The target is a DUF433 domain-containing protein.

Target sequence: MELILEKHIERTPEVRSGKPRIAGRRITVSDIIIWHFRMGLSLEEIAVKYDLSLSAVYAAVSYYFDHKDEIDAEIDAGQLFYEEQKQRSPSLLKEARIFVNGY

Starting minibinder sequence: SREELKKGIKNVLAILKNGYTANAEKYYLELREQFKGDPKAEKILDKLQEILSNNSPEFSEEEKEKLIELVQ

Modelled complex:
Amino acid sequence: MELILEKHIERTPEVRSGKPRIAGRRITVSDIIIWHFRMGLSLEEIAVKYDLSLSAVYAAVSYYFDHKDEIDAEIDAGQLFYEEQKQRSPSLLKEARIFVNGY
Amino acid sequence: SREELKKGIKNVLAILKNGYTANAEKYYLELREQFKGDPKAEKILDKLQEILSNNSPEFSEEEKEKLIELVQ
Repeated sequence: MELILEKHIERTPEVRSGKPRIAGRRITVSDIIIWHFRMGLSLEEIAVKYDLSLSAVYAAVSYYFDHKDEIDAEIDAGQLFYEEQKQRSPSLLKEARIFVNGY
Repeated sequence: SREELKKGIKNVLAILKNGYTANAEKYYLELREQFKGDPKAEKILDKLQEILSNNSPEFSEEEKEKLIELVQ
């Protein structure tokens, strides 16, 4: 018996650092998970907003649950990078507090 | 301020280029709220929104030119 699933999710080492993504798009599985589970968009809203087939969106969710530890780690890394970018643009007072005894 | 806007745009683009599209959109929305009511900033942010909405797996030469223009 051969298991068959349509190819909606791909990874390419040179594209998005090899992150699992929607085939032919820059949108990653992590992006779909953040939009749906963290930001509350329905899967149908995501499909319409980003011009994705519903099959591709559901494949991303299926991939997530089969690879949860990997995708959760990508989401956590993205959150840290996002927070780092915000920290590089602090107020003068906040920046001074951060470096009070920095090292 | 104008300096804060430029730095914010650079941060959004850095997040996007590292493959974190949802987080880049989140940062963009925060910038848009911060500069709400500033017509010049809003016009620049409209151009950034066009870049964020592009689902192509690679940056095009036109998109690269728009990124450079936003940073200037």

All structures here are computed models, and every effect on binding is predicted from them rather than measured.

Swap in K7->Q and I15->L, and the binder is predicted to end up stronger than the starting design. Both edits lie in helix 1. Q7 rests against target R88, where the lysine made a backbone hydrogen bond, and L15 keeps the isoleucine's contacts with target F81, Y82 and Q85. Binder A14 also comes to touch F81. Leucine may fit this largely aromatic surface better, but the edits cannot be credited separately. Both are carried forward.

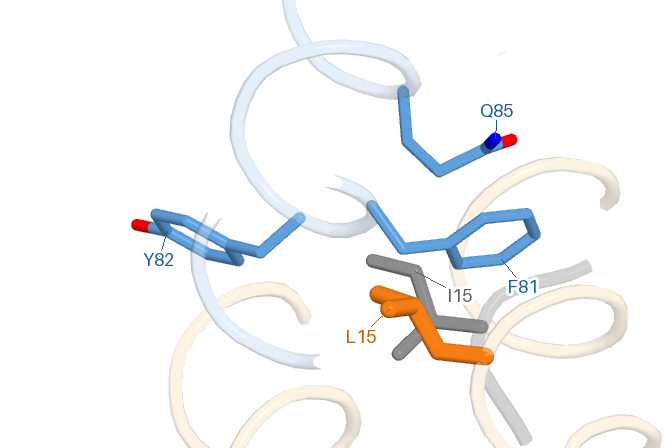
Binder edit I15->L, with the old side chain in gray, the new one in orange and target F81, Y82 and Q85 in blue. In every panel, a dashed line is a polar contact in that particular model; only those that persist from model to model count as bonds in the text.

As a variant of the best design so far, L16->A is predicted to be a far weaker binder. In the starting design, this helix 1 leucine hydrogen-bonds through its backbone to target R16; with alanine, the binder cannot be placed reliably. Alanine has the same backbone groups, so that contact does not explain the loss. L16 stays.

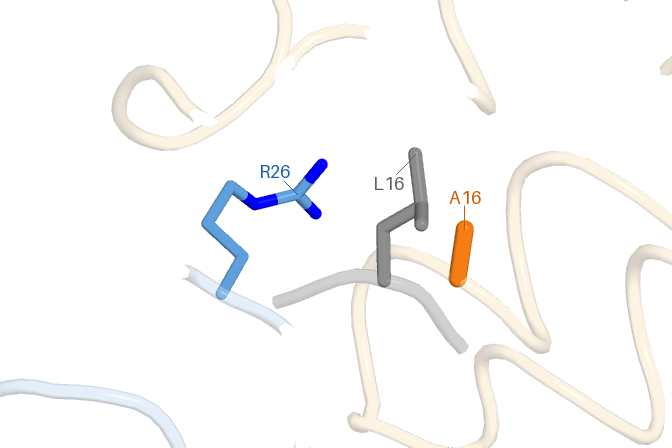
Binder edit L16->A beside target R26.

Once Q7->F, L16->R, A22->F and Y27->H are made together, binding is expected to fall sharply. No dependable bound arrangement emerges. In helix 2, binder A22 had sat against target D31, I34 and W35, and binder Y27 against Y82, Q85 and K86. Phenylalanine may crowd the alanine's site, and an arginine at binder position 16 may be repelled by nearby target arginines, but no cause is isolated. The variant is discarded.

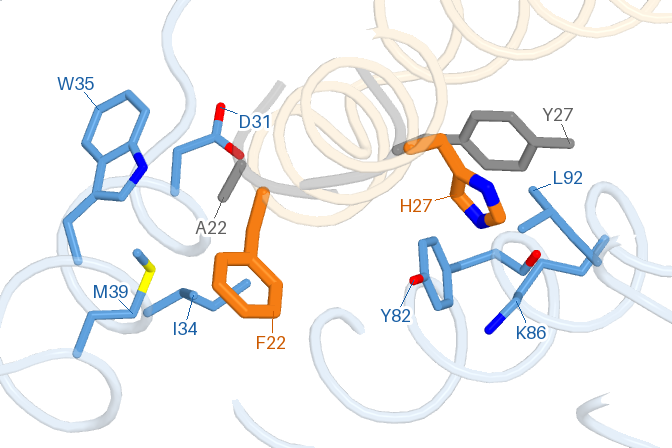
Binder edits A22->F and Y27->H, laid onto the earlier design's pose, with target D31, I34, W35, Y82 and K86.

Swap in N11->S and S60->F, and predicted binding ends up stronger. In helix 1, S11 still lies against target Q85, but hydrogen-bonds to its side chain where the asparagine bonded to its backbone. In helix 4, F60 reaches target R26 from a position that had no lasting contact, and binder N55 gains a hydrogen bond to target R25. Either the compact serine or an aromatic ring against arginine could account for the gain. Both edits are kept.

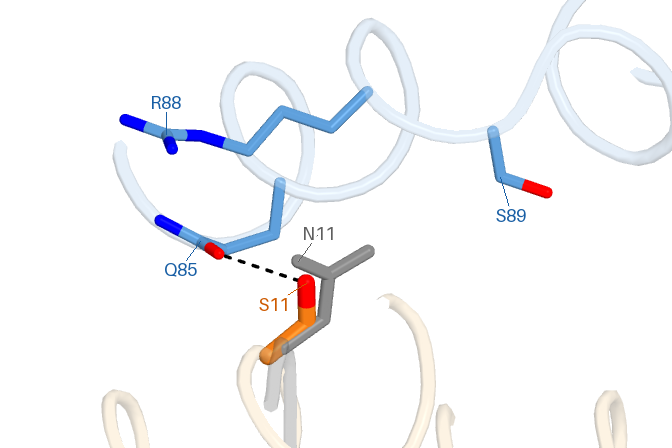
Binder edit N11->S with target Q85, R88 and S89.

As a variant of the best design so far, N18->D is predicted to be about equally effective. This helix 1 residue hydrogen-bonds to target K19 through its own backbone, which aspartate does too. The new charge and an added contact with target F81 bring no evident benefit, and N18 is retained.

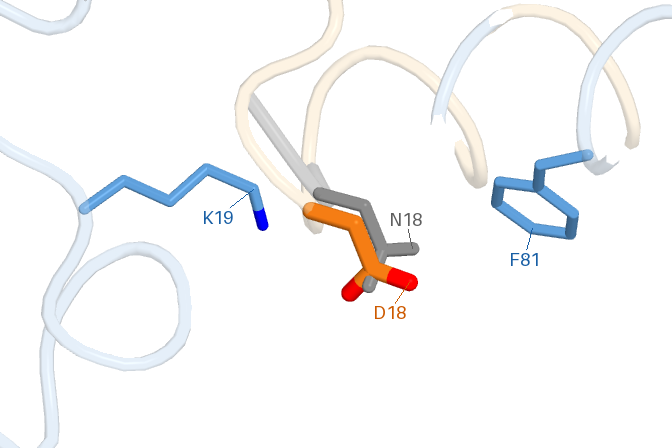
Binder edit N18->D with target K19 and F81.

With T21->N, binding is expected to increase. At the start of helix 2, the threonine hydrogen-bonded to target D31 through both backbone and side chain and touched W35. Asparagine gives up W35, keeps the D31 bonds and adds hydrogen bonds to the backbone and side chain of target R26. Its amide can both donate and accept, which probably suits it to bridging an acidic and a basic residue. Elsewhere, the backbone of binder L52 bonds to target R26, and binder P57 meets target G24. The edit is carried forward.

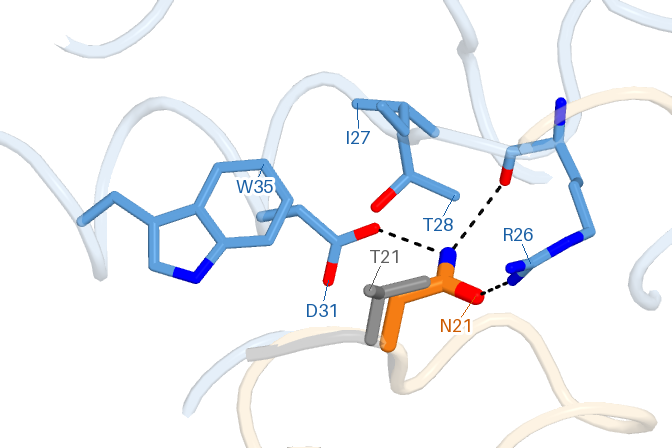
Binder edit T21->N with target R26, D31 and W35.

Swap in E4->D, L16->M, K26->V and N55->D, and the binder is predicted to bind much as before. The shorter D4 loses a hydrogen bond to target S91, M16 engages target R26, and binder V26 keeps the lysine's contact with target Y82. In the loop, D55 forms a salt bridge with target R25 but lets go of the Y50 backbone, while binder N23, I51 and L52 lose hydrogen bonds. Gains and losses may cancel, and no edit is kept.

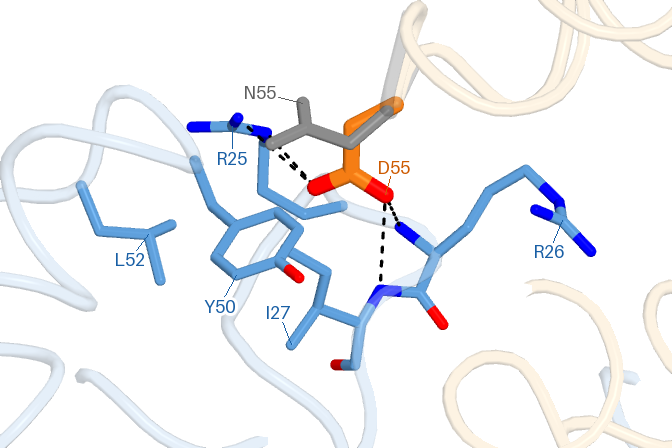
Binder edit N55->D with target R25, R26, I27 and Y50.

The variant combining K17->R, A22->E, E25->W and E61->D is modelled as a far weaker binder, with no trustworthy placement on the target. Binder K17 and E61 had only grazed target R16, so suspicion falls on helix 2. Glutamate at binder position 22 would put bulk and negative charge beside target D31, while tryptophan removes the carboxylate with which binder E25 hydrogen-bonded to target W35 and Y50. Neither explanation is tested alone, and all the edits are dropped.

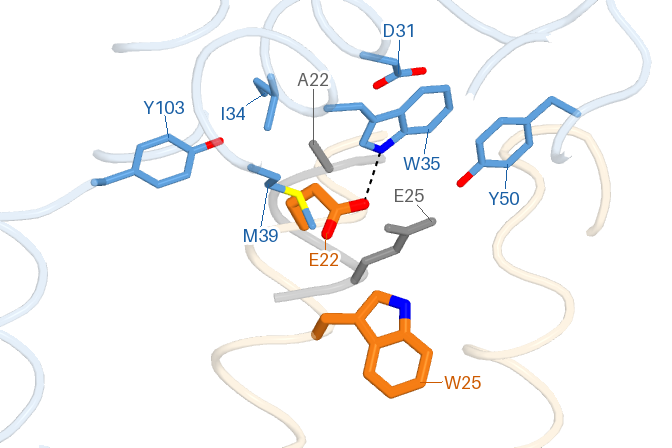
Binder edits A22->E and E25->W with target D31, I34, W35 and Y50.

When K26->R is made in the binder, binding is expected to stay level with the best design so far. Like the lysine, this helix 2 arginine lies along target Y82, and it adds hydrogen bonds to Q79 and Y82 and a contact with F99. These may only repay the cost of ordering and desolvating a long, charged side chain. The lysine remains.

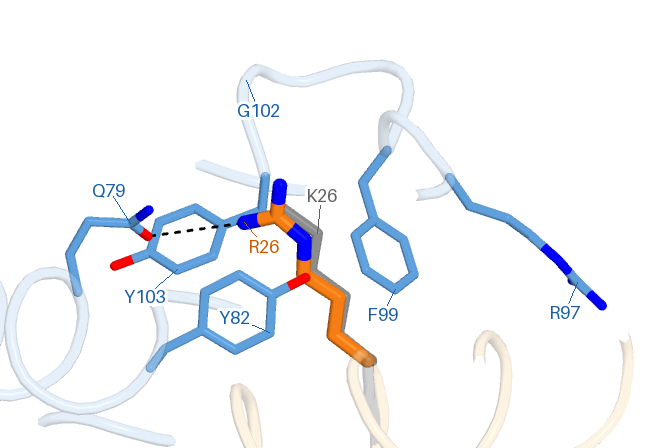
Binder edit K26->R with target Q79, Y82 and F99.

Swap in L16->Y and N55->L, and the binder ends up weaker in the prediction. Y16 leans on target R26, which the leucine scarcely reached. L55 touches target R25 and R26, but the asparagine's hydrogen bonds to R25 and to the backbones of R26 and Y50 are gone, as are bonds from binder G19, N21 and I51. A nonpolar side chain plausibly suits this polar site poorly, though the tyrosine may share the blame. Neither edit is kept.

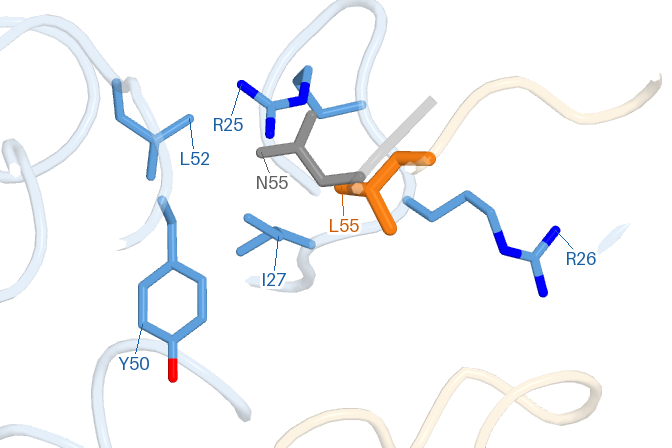
Binder edit N55->L with target R25, R26, I27 and Y50.

As a variant of the best design so far, the combination of S11->A, N21->D, E25->I and F60->L is predicted to bind far more weakly. Its position on the target is uncertain. Alanine and isoleucine cannot reproduce the side-chain hydrogen bonds of binder S11 to target Q85 or of binder E25 to target W35 and Y50, and binder D21 would face the like charge of target D31. Any of these could contribute, and the variant is set aside.

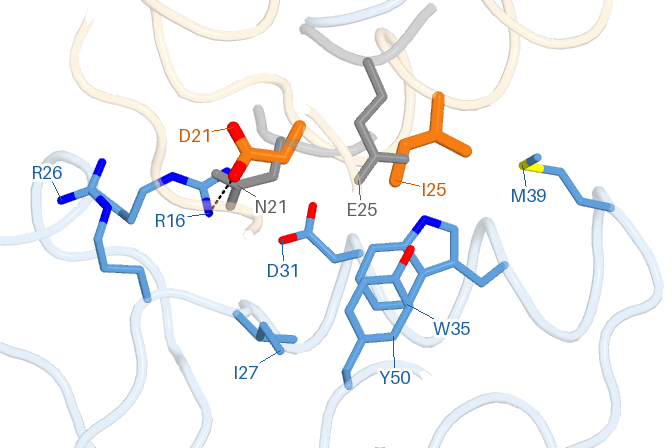
Binder edits N21->D and E25->I with target R26, D31, W35 and Y50.

Once Y20->V is introduced, binding is expected to decrease greatly. From the loop between helices 1 and 2, the tyrosine had spanned target K19, G78 and F81. Valine touches target I34 instead, the binder shifts, and its E4, G19 and N21 lose hydrogen bonds, although some new contacts appear. The large ring seems to seat the binder in a way that a short, branched side chain cannot. Y20 stays.

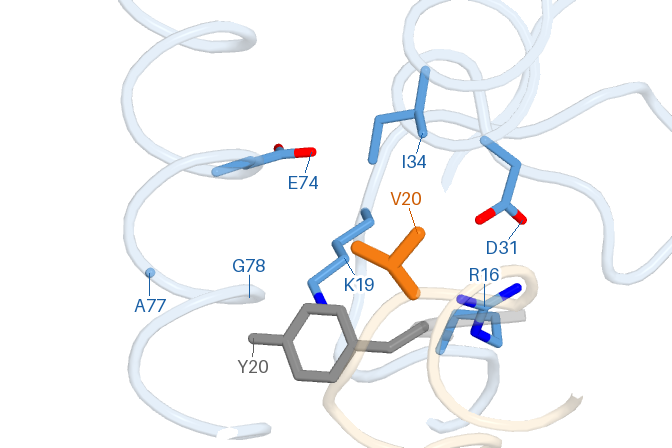
Binder edit Y20->V with target K19, I34, A77 and G78.

Swap in S11->Y, L16->W, N18->Y and N55->Y, and computed binding ends up far weaker. The model finds no convincing complex. Binder S11, N18 and N55 had made hydrogen bonds at target Q85, K19 and the R25 region, respectively, and large aromatic rings may not fit these sites. The individual effects are unknown, and none of the edits survives.

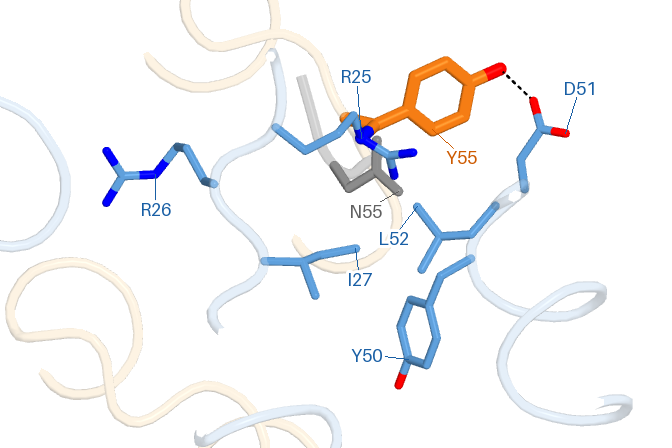
Binder edit N55->Y with target R25, R26, I27 and Y50.

The Y27->I variant is predicted to be a weaker binder than the best design so far. The helix 2 tyrosine had contacted target Y82, Q85, K86 and L92 and hydrogen-bonded to the Q85 backbone. Isoleucine retains only Y82 and K86, and binder E4 and G19 lose hydrogen bonds. Hydrophobicity alone apparently cannot replace the reach of the ring, and Y27 is retained.

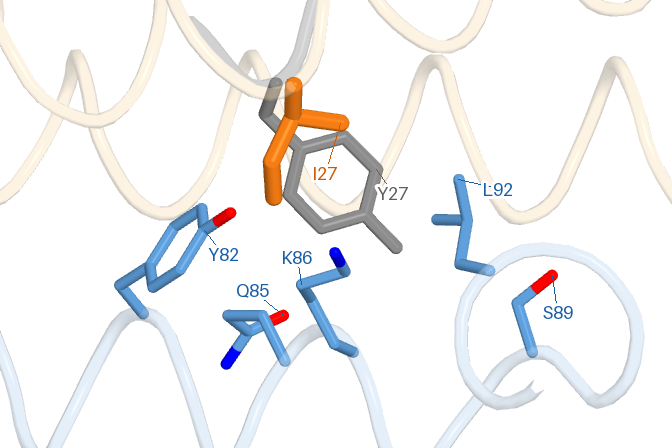
Binder edit Y27->I with target Y82, Q85, K86 and L92.

With S11->Q and K26->R together, binding is expected to drop steeply. Binder R26 again hydrogen-bonds to target Q79 and Y82, while Q11 bonds to the backbone of target Q85 in place of its side chain. Because K26->R alone was neutral in the same design, the glutamine is the likely cause, by itself or in combination. It may be too long for the site, although the modest change in contacts hardly explains so large a loss. Both edits are dropped.

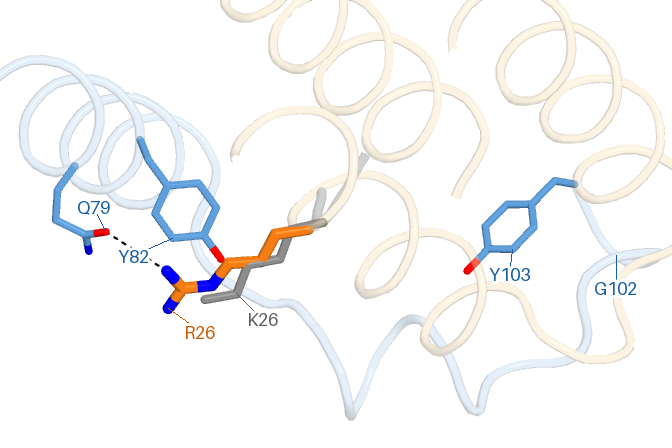
Binder edit K26->R with target Q79, Y82, G102 and Y103.

Swap in L16->A, K26->R, N55->Q and P57->E, and the binder is predicted to end up stronger. In helix 4, E57 exchanges the proline's contacts with target G24 and R25 for salt bridges to target R16 and R26. Q55 hydrogen-bonds to the backbone of target R26 and I27, and binder R26 to target Y82. The A16 backbone bonds to target R26, while those of binder I51, L52 and N54 release it. Charge pairing is an attractive explanation, but it is not isolated. All four edits are carried forward, including L16->A, which was so damaging alone in an earlier design: an edit's effect can depend on its surroundings.

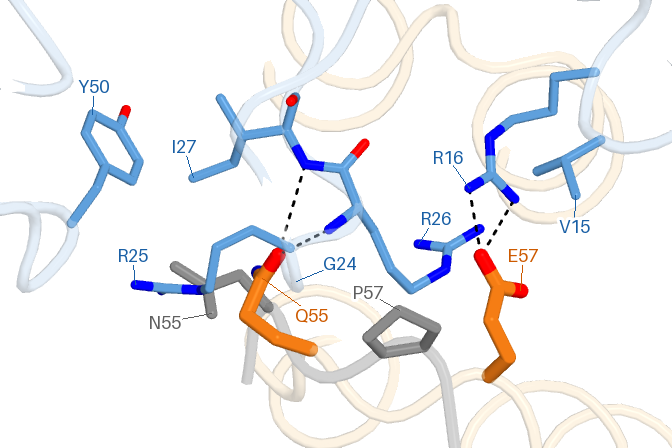
Binder edits N55->Q and P57->E with target R16, G24, R25, R26 and I27.

As a variant of the best design so far, the binder reversion R26->K is predicted to be about as effective. Lysine loses the hydrogen bond to target Y82 but still lies against that residue. This suggests that the bond matters little and that the preceding gain came from the other edits. The arginine is left in place.

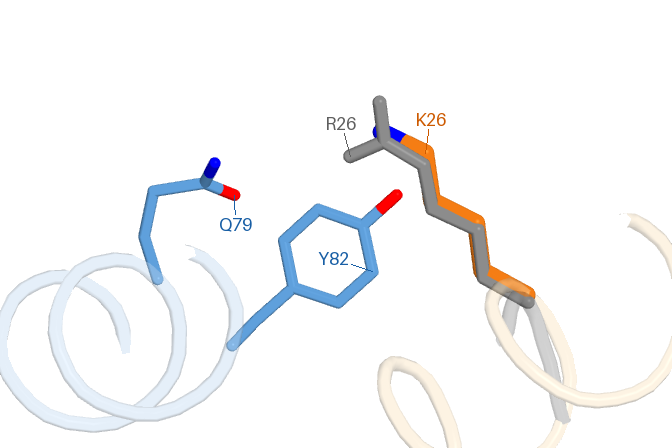
Binder edit R26->K with target Q79 and Y82.

Once Y27->N is made, binding is expected to decrease markedly. Of the tyrosine's contacts with target Y82, Q85, K86 and L92, asparagine preserves only Y82, and binder Q7 parts from target R88. As with isoleucine, a smaller side chain seems unable to cover this surface, and a polar one presumably offers even less nonpolar burial. Y27 is kept.

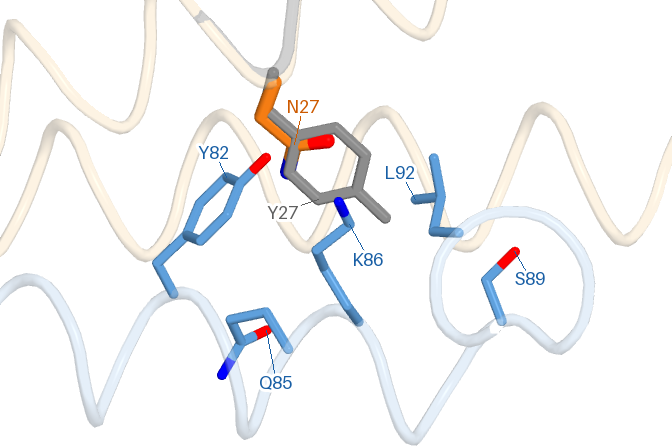
Binder edit Y27->N with target Y82, Q85, K86 and L92.

The best design overall carries K7->Q, N11->S, I15->L, L16->A, T21->N, K26->R, N55->Q, P57->E and S60->F. It is predicted to bind far better than the starting design, and its interface is modelled with confidence.

Final sequence: SREELKQGIKSVLALAKNGYNANAERYYLELREQFKGDPKAEKILDKLQEILSNQSEEFFEEEKEKLIELVQ

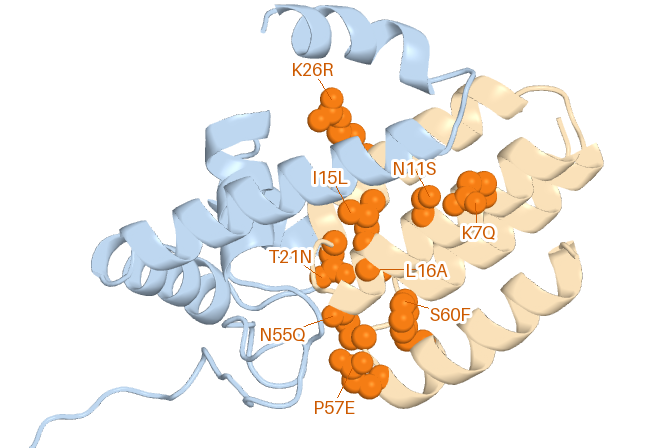
The final complex, with the target in pale blue, the binder in pale orange and side chains that differ from the start as orange spheres.

The predictions favor a binder that covers the target helix around F81, Y82 and Q85 with aromatic and nonpolar side chains. The evidence is clearest for binder Y20 and Y27, where each smaller replacement made alone weakens predicted binding. Binder A14 and L15 complete this surface, and a small polar residue appears to suit position 11. At target D31 and W35, the predictions favor asparagine at binder position 21, the only gain traced to a single edit. They probably also favor a small residue at 22 and a hydrogen-bonding glutamate at 25, although these were changed only in combinations.

The target loops bearing R16, R25 and R26 appear to prefer polar or acidic partners, such as binder Q55 and E57. Binder position 18 accepts asparagine or aspartate, and position 26 lysine or arginine, with extra contacts at either bringing no predicted advantage. The predictions argue against shrinking either tyrosine and, more tentatively, against bulk at binder positions 11 and 22, negative charge facing target D31, and nonpolar side chains at binder positions 25 and 55.